Editing a minibinder against a CYTH domain-containing protein

The target is a CYTH domain-containing protein from Pseudomonadota.

Target sequence: MPIENERKFVLNDDGNVEPRLAKAPDVTSSFLRQAYLDAPGLRIRSVQIGRQLKHIFTYKREIAGQVVEIETEIAAADFESLWTQRRESLQKARYSWPDGRFHWDVDFFKTDDGRTYFAMAEVEMPENDTTPPPLAARLAPHFLAEAPHRDPRFTSKRLSDPVFAEALLAGIRAKGRVE

Starting binder sequence: SVNIVRIRAKENPKIKQEGKDKPYELPKGESKEFRVLSLSLEKDKDGDLYVSLKLKDDDGNKFEYKIPFPKDK

Structure prediction before any mutation:
């Protein structure tokens, strides 16, 4: 079984985490609009960093034991055309920084009117790295629980539903762990 | 660049190549990179949606990859 190359950490957002990350000089802020389309494995995402906007088309499928991976920037018009075929959609503010051989992303999932309903950090580990990092020191005071490996409840697709995500978060807060 | 196909199993993926009688097949365990020339959302003869990607390799050969949407719509 291949080793999972990322870890996910649910954060207890007290309203101060995002502003601190936004001010940090080593942190890149981006705003993402994302949709999962009716075609399985097909995702589109717009990424805004400052005044720059780009649109990413991602398709990943294993069909009859064959892996197809497509990721490319697409024109805004093509993004908008594909957006009409969305099933699950979400928006989130993302805060990213490198940490030696690791890469951190912290996502604040937002309702349409901009309210944060779920906050989660992900650390991407290098290929074949089996040594987990410590939780980043800037995140440690806000740690609530680590998500189990490959748990589908902690995918952006599932967390795109604020009702589901809020219930998941409430359960984690009540128990102090993921069940 | 775009990584379009990664092969891990028994059958080679088949990618339609313009001007050829048979599709292009990748050898097992290999991948091929393409530049994306265009993307369009189209309907097939039955009215079912698909995404068509027009691709070009480093040698100038042109290909099409189709991603179908489910037919129950």
């Amino acid at each position: 079984m291949p080793i999972e190359n990322e870890r996910k950490f649910v954060l207890n957002d007290d309203g101060n985490v995002e502003p601190r990350l936004a001010k940090a000089p080593d942190v890149t802020s981006s705003f993402l609009r994302q949709a999962y389309l009716d075609a399985p494995g097909l995702r589109i995402r717009s990424v805004q960093i400052g005044r720059q906007l780009k649109h990413i088309f991602t398709y990943k499928r294993e069909i009859a034991g064959q892996v197809v991976e497509i990721e490319t920037e697409i024109a805004a018009a093509d993004f908008e055309s594909l957006w009409t075929q969305r099933r699950e959609s979400l928006q989130k503010a993302r805060y990213s920084w490198p940490d030696g051989r690791f890469h951190w992303d912290v996502d604040f999932f937002k309702t349409d009117d901009g309210r944060t309903y779920f906050a989660m950090a992900e650390v991407e580990m290098p290929e074949n790295d089996t040594t987990p990092p410590p939780l980043a020191a800037r995140l440690a005071p806000h740690f609530l629980a680590e998500a189990p490996h490959r748990d589908p409840r902690f995918t952006s697709k599932r967390l795109s539903d604020p009702v589901f995500a809020e219930a998941l978060l409430a359960g984690i807060r009540a128990k102090g762990r993921v069940e | 660049s775009v990584n379009i196909v990664r092969i891990r199993a028994k059958e080679n993926p088949k990618i339609k190549q313009e001007g050829k009688d048979k599709p292009y097949e990748l050898p097992k365990g290999e991948s091929k990179e393409f530049r994306v020339l265009s993307l369009s959302l189209e309907k097939d003869k039955d009215g079912d949606l698909y995404v068509s990607l027009k691709l070009k390799d480093d040698d100038g050969n042109k290909f099409e990859y189709k991603i179908p949407f489910p037919k129950d719509k």

All structures and effects on binding described here are computed, not measured.

Problem: Would I67→L, in the binder's seventh strand, be predicted to help or hurt the interaction with the target?

Solution: Help. Isoleucine rests against target F57 and Y59, while leucine keeps only Y59. Elsewhere, binder N3 and I4 gain backbone hydrogen bonds to target E71, so the benefit may come from a shift in how the binder sits. This candidate becomes the incumbent, the design to beat.

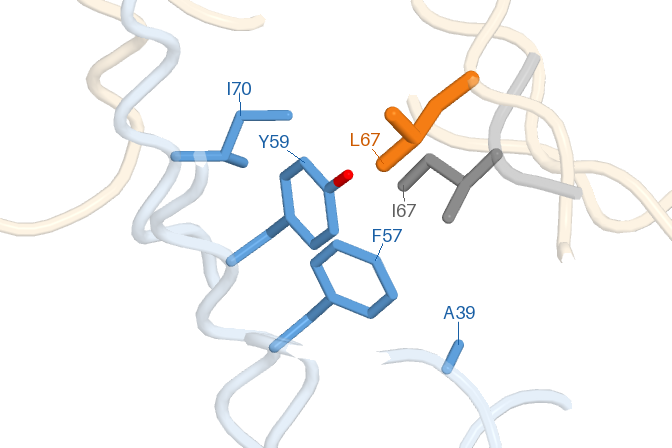
Binder edit I67→L, with the old side chain gray, the new one orange, and target A39, F57, Y59 and I70 blue. Dashes in these pictures mark polar contacts in a single prediction; the text counts only contacts that most of the models share.

Problem: Does the loop edit P70→A hurt the binder's predicted binding?

Solution: Yes, it hurts. Proline only grazes the target around D38, whereas alanine forms a backbone hydrogen bond with that residue. However, binder N3 loses its bond to target E71, and binder I7 and K10 leave target Q66 and E62. Proline's rigidity may help position the binder, and it stays.

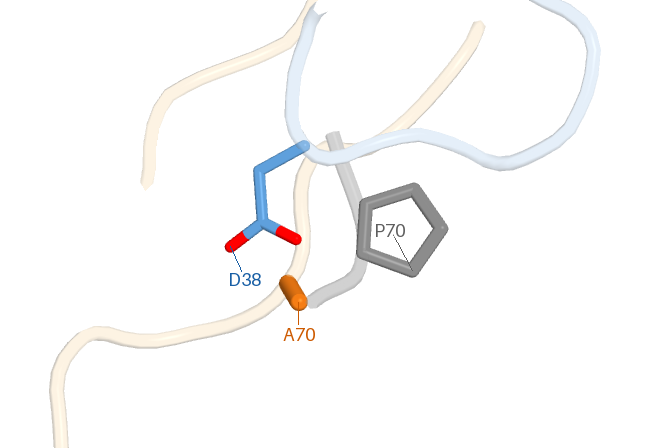
Binder edit P70→A beside target D38, with the old binder laid onto the new pose.

Problem: Would swapping the incumbent for the R8→M candidate improve modelled binding?

Solution: No, it is a large setback. In the binder's first strand, R8 pairs its backbone with target V67 and also leans against it. With methionine, the binder cannot be placed reliably, so there are no new contacts to explain the drop. The incumbent stands.

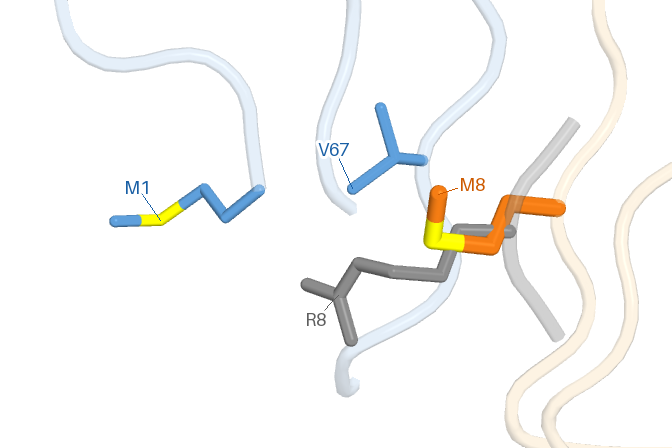
Binder edit R8→M with target M1 and V67.

Problem: Would L39→H/K71→Y be expected to help or hurt the interaction?

Solution: Hurt, and badly. In the incumbent, fifth-strand L39 lies against target F57 and I74, and loop residue K71 touches target D38. The candidate has no dependable bound structure and is dropped. Polar histidine may suit that hydrophobic patch poorly, but its effect cannot be separated from the tyrosine's.

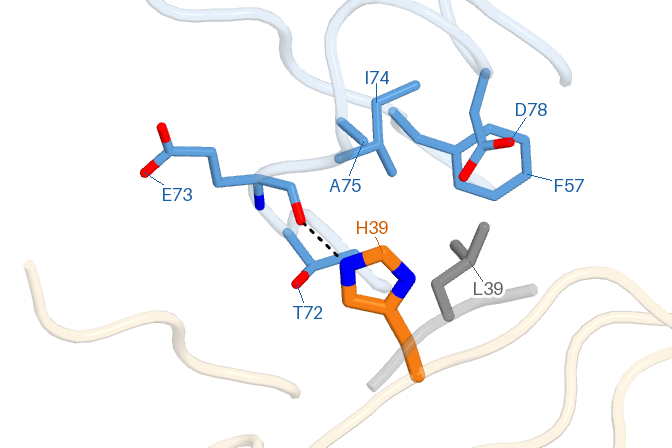
Binder edit L39→H with target F57, T72, I74 and D78.

Problem: Does S38→K/D72→R hurt the binder's computed binding?

Solution: No, it helps. Binder position 38, in the fifth strand, makes no lasting target contact before or after. Binder loop position 72 moves from target P40 to D38, which binder K71 releases. A positive side chain plausibly suits that acidic neighbour better than a negative one, though neither edit is tested alone. Both carry forward.

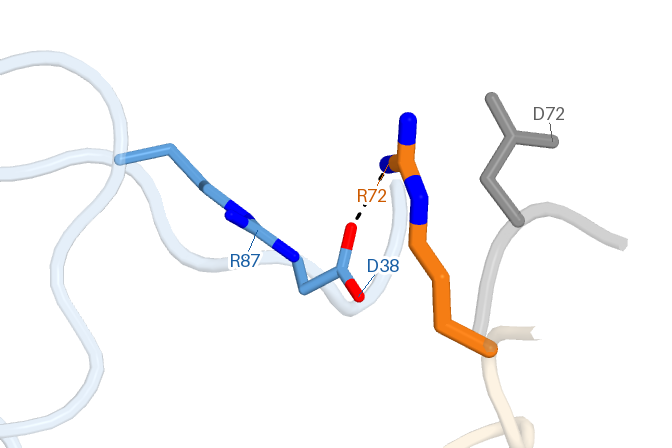
Binder edit D72→R with target D38 and R87, the old binder superimposed on the new pose.

Problem: Would replacing the incumbent with the L67→Q candidate improve predicted binding?

Solution: No, it is a setback. Glutamine keeps leucine's contact with target Y59 and adds I70, but binder L39 loses target F57, and binder K10 and V36 lose target V67 and T72. A polar amide probably fits poorly among these aromatic and aliphatic side chains. The incumbent keeps leucine.

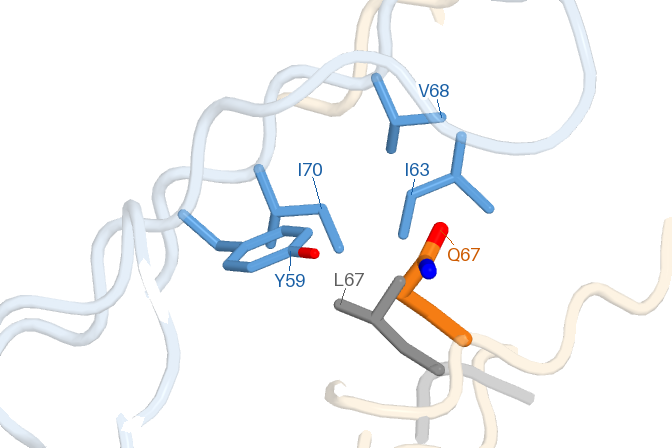
Binder edit L67→Q with target Y59, I63, V68 and I70.

Problem: Would E11→M/L39→A help or hurt the modelled interaction?

Solution: Hurt, by a wide margin. Beforehand, binder loop residue E11 touches target G65 and shares a backbone hydrogen bond with it, while binder L39 covers target F57 and I74. Afterwards, no trustworthy complex emerges, and this candidate alone cannot tell us which edit is responsible. Neither is kept.

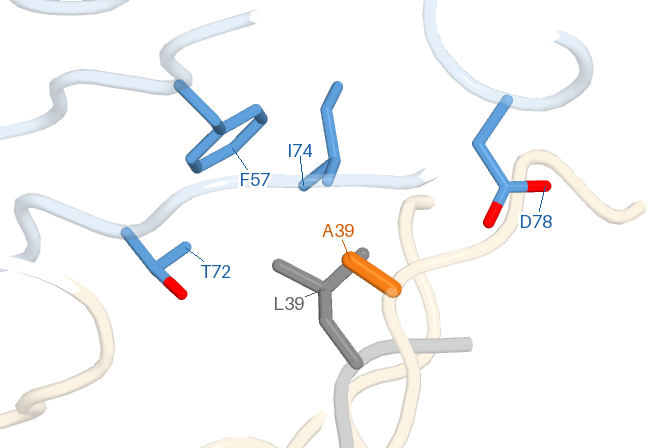
Binder edit L39→A with target F57, T72, I74 and D78.

Problem: Does I4→T/F69→L hurt the binder's expected binding?

Solution: No, it helps. Threonine, which like isoleucine favors strands, preserves the first strand's backbone bond to target E71. In the binder's last loop, leucine keeps phenylalanine's contacts with target A39 and L42 but gives up L82, and binder R72 gains target P40. These modest changes do not clearly explain the gain. Both edits enter the incumbent.

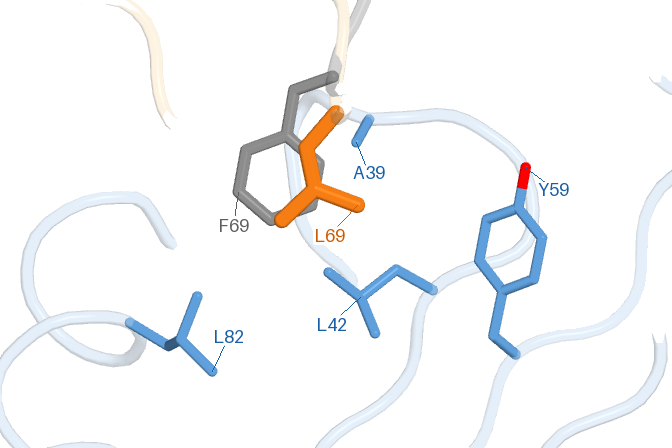
Binder edit F69→L with target A39, L42, Y59 and L82.

Problem: Would trading this incumbent for a candidate with just L39→A improve computed binding?

Solution: No, it is a lateral change. Alanine loses leucine's hold on target F57 and I74 and merely brushes the surface. Binder L67 now reaches target F57 and binder L53 reaches target I70, which may compensate. This casts suspicion on E11→M in the earlier pair, although the surrounding design has changed since. The incumbent retains L39.

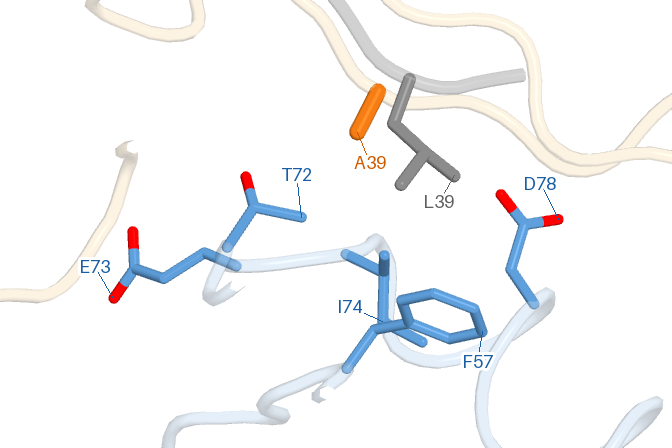
Binder edit L39→A with target F57, T72, E73, I74 and D78.

Problem: Would P13→I/P27→K/L67→I be predicted to help or hurt the interaction?

Solution: Help. Binder position 13, in the second strand, touches target Q66 either way, and binder loop position 27 has no persistent target contact in either form. The restored I67 meets target F57 as well as Y59, and binder V2 gains a backbone bond to target E73. Removing a proline may steady the second strand, but no edit can claim the credit, especially as leucine earlier beat isoleucine at 67. All three carry forward.

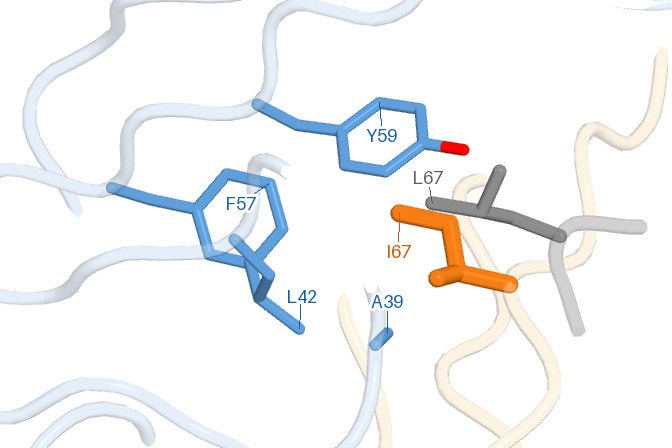
Binder edit L67→I with target A39, L42, F57 and Y59, the old binder overlaid on the new pose.

Problem: Does I7→F/L41→H hurt the binder's modelled binding?

Solution: Yes, it hurts. In the first strand, phenylalanine keeps target Q66 and adds V68. In the fifth, histidine trades target Q85 for S81 and L82, hydrogen bonding to the serine. Meanwhile binder N3 loses its bond to target T72, and binder L39 and L53 lose target L82 and F57. The bulkier rings may disturb their neighbours' fit. Both edits are dropped.

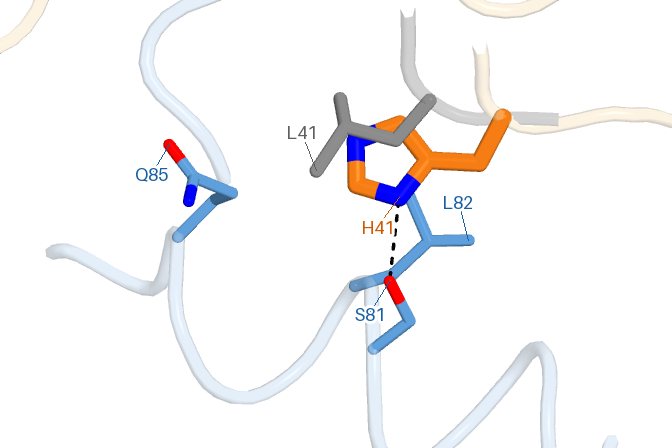
Binder edit L41→H with target S81, L82 and Q85.

Problem: Would swapping the incumbent for V2→L/R8→H/E42→K improve expected binding?

Solution: No, it is a sideways move. Near the binder's N terminus, leucine touches target I56 instead of E71 and preserves the backbone bond to target E73. Histidine gives up arginine's packing against target V67 but keeps the backbone bond. Binder position 42, in the fifth strand, has no stable target contact either way. The surviving strand pairing may explain the tie, and the incumbent stays.

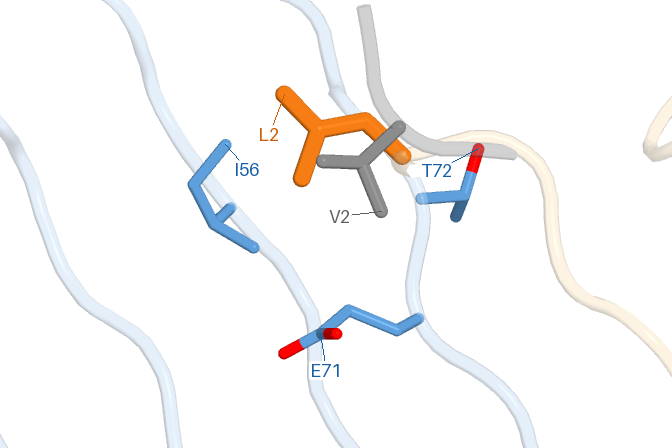
Binder edit V2→L with target I56, E71 and T72.

Problem: Would V5→D/L41→V help or hurt the computed interaction?

Solution: Hurt. Aspartate, in the first strand, still touches target I70 and adds a hydrogen bond to the backbone of target E71. Binder position 41 shifts from target Q85 to S81 and L82. However, binder V2 and T4 lose their backbone bonds to target E73 and E71. A negative charge beside hydrophobic I70 and its flanking glutamates may loosen the pairing, though L41→V could contribute. Neither edit is adopted.

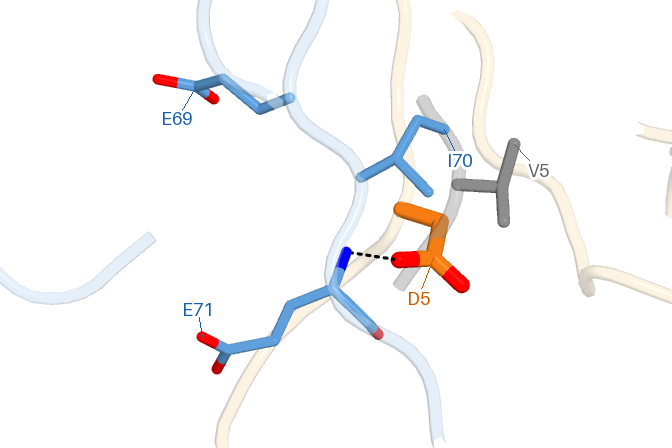
Binder edit V5→D with target E69, I70 and E71.

Problem: Does R8→V hurt the binder's predicted binding?

Solution: No, it is essentially unchanged. Valine no longer nestles against target V67 but maintains the backbone bond, while contacts elsewhere are both gained and lost. Arginine therefore seems dispensable in this design, and methionine's earlier result remains unexplained. The incumbent keeps R8.

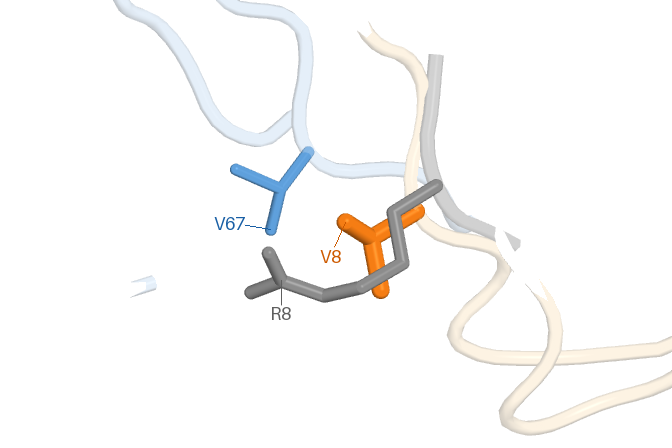
Binder edit R8→V beside target V67.

Problem: Would exchanging the incumbent for A9→L/R72→A improve modelled binding?

Solution: No, it is a large setback. Binder position 9, in the first strand, only skims the target in either form. Binder R72 forms a salt bridge with target D38 and lies against target R87 despite their like charges, whereas alanine loses the bridge and hardly reaches R87. Binder V2 also lets go of target E71 and E73, and binder I7 of target Q66. The missing bridge is a plausible cause, but so is leucine's bulk in the pairing strand. The incumbent stands.

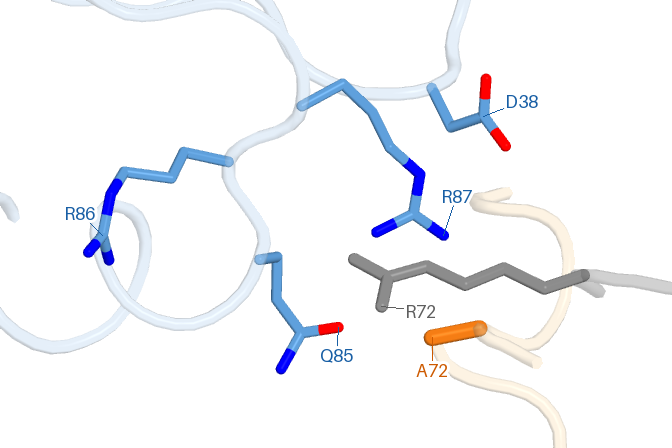
Binder edit R72→A with target D38, Q85, R86 and R87.

The best design overall carries I4→T/P13→I/P27→K/S38→K/F69→L/D72→R, with position 67 back at isoleucine. Its interface is modelled with confidence, and it is predicted to bind far better than the starting design.

Final binder sequence: SVNTVRIRAKENIKIKQEGKDKPYELKKGESKEFRVLKLSLEKDKDGDLYVSLKLKDDDGNKFEYKIPLPKRK

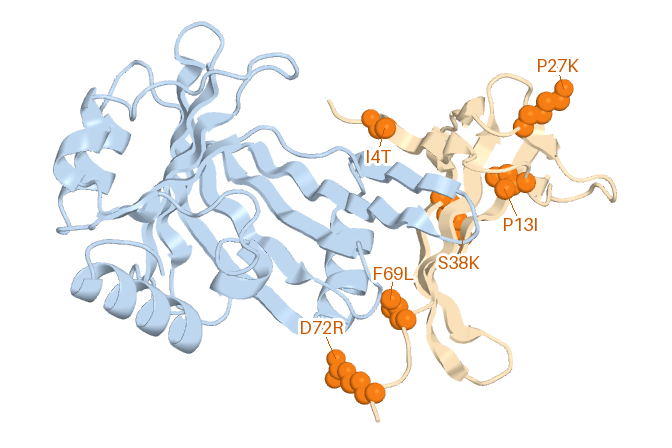
The final complex, with the target pale blue, the binder pale orange, and side chains that differ from the start as orange spheres.

What, then, does this target want? The predictions first favor a strand that pairs with its own: binder V2, T4, R6, R8 and K10 form backbone bonds to target E73, E71, E69, V67 and G65, respectively. Basic side chains at binder 6 and 10 add salt bridges to target E69 and E62, and a nonpolar valine at binder 5 suits target I70. Binder position 8 accommodates arginine, valine or, alongside other edits, histidine.

They also favor hydrophobic cover for target F57, Y59, V68 and I70, supplied by binder L39, V51, L53, Y65 and I67. Position 67 does well with leucine or isoleucine, and 39 can tolerate alanine. Binder leucines 41, 49 and 69 meet target Q85. Beside target D38, the favored binder loop has proline at 70 and arginine at 72, although the arginine is only ever judged alongside another edit.

The predictions argue against methionine at binder 8, glutamine at 67 and alanine at 70. With less certainty, because the edits come in pairs, they disfavor aspartate at 5, phenylalanine at 7, leucine at 9, methionine at 11, histidine at 39, histidine or valine at 41, tyrosine at 71 and alanine at 72. A new local hydrogen bond is no assurance of better predicted binding when the first strand loses its own bonds to the target.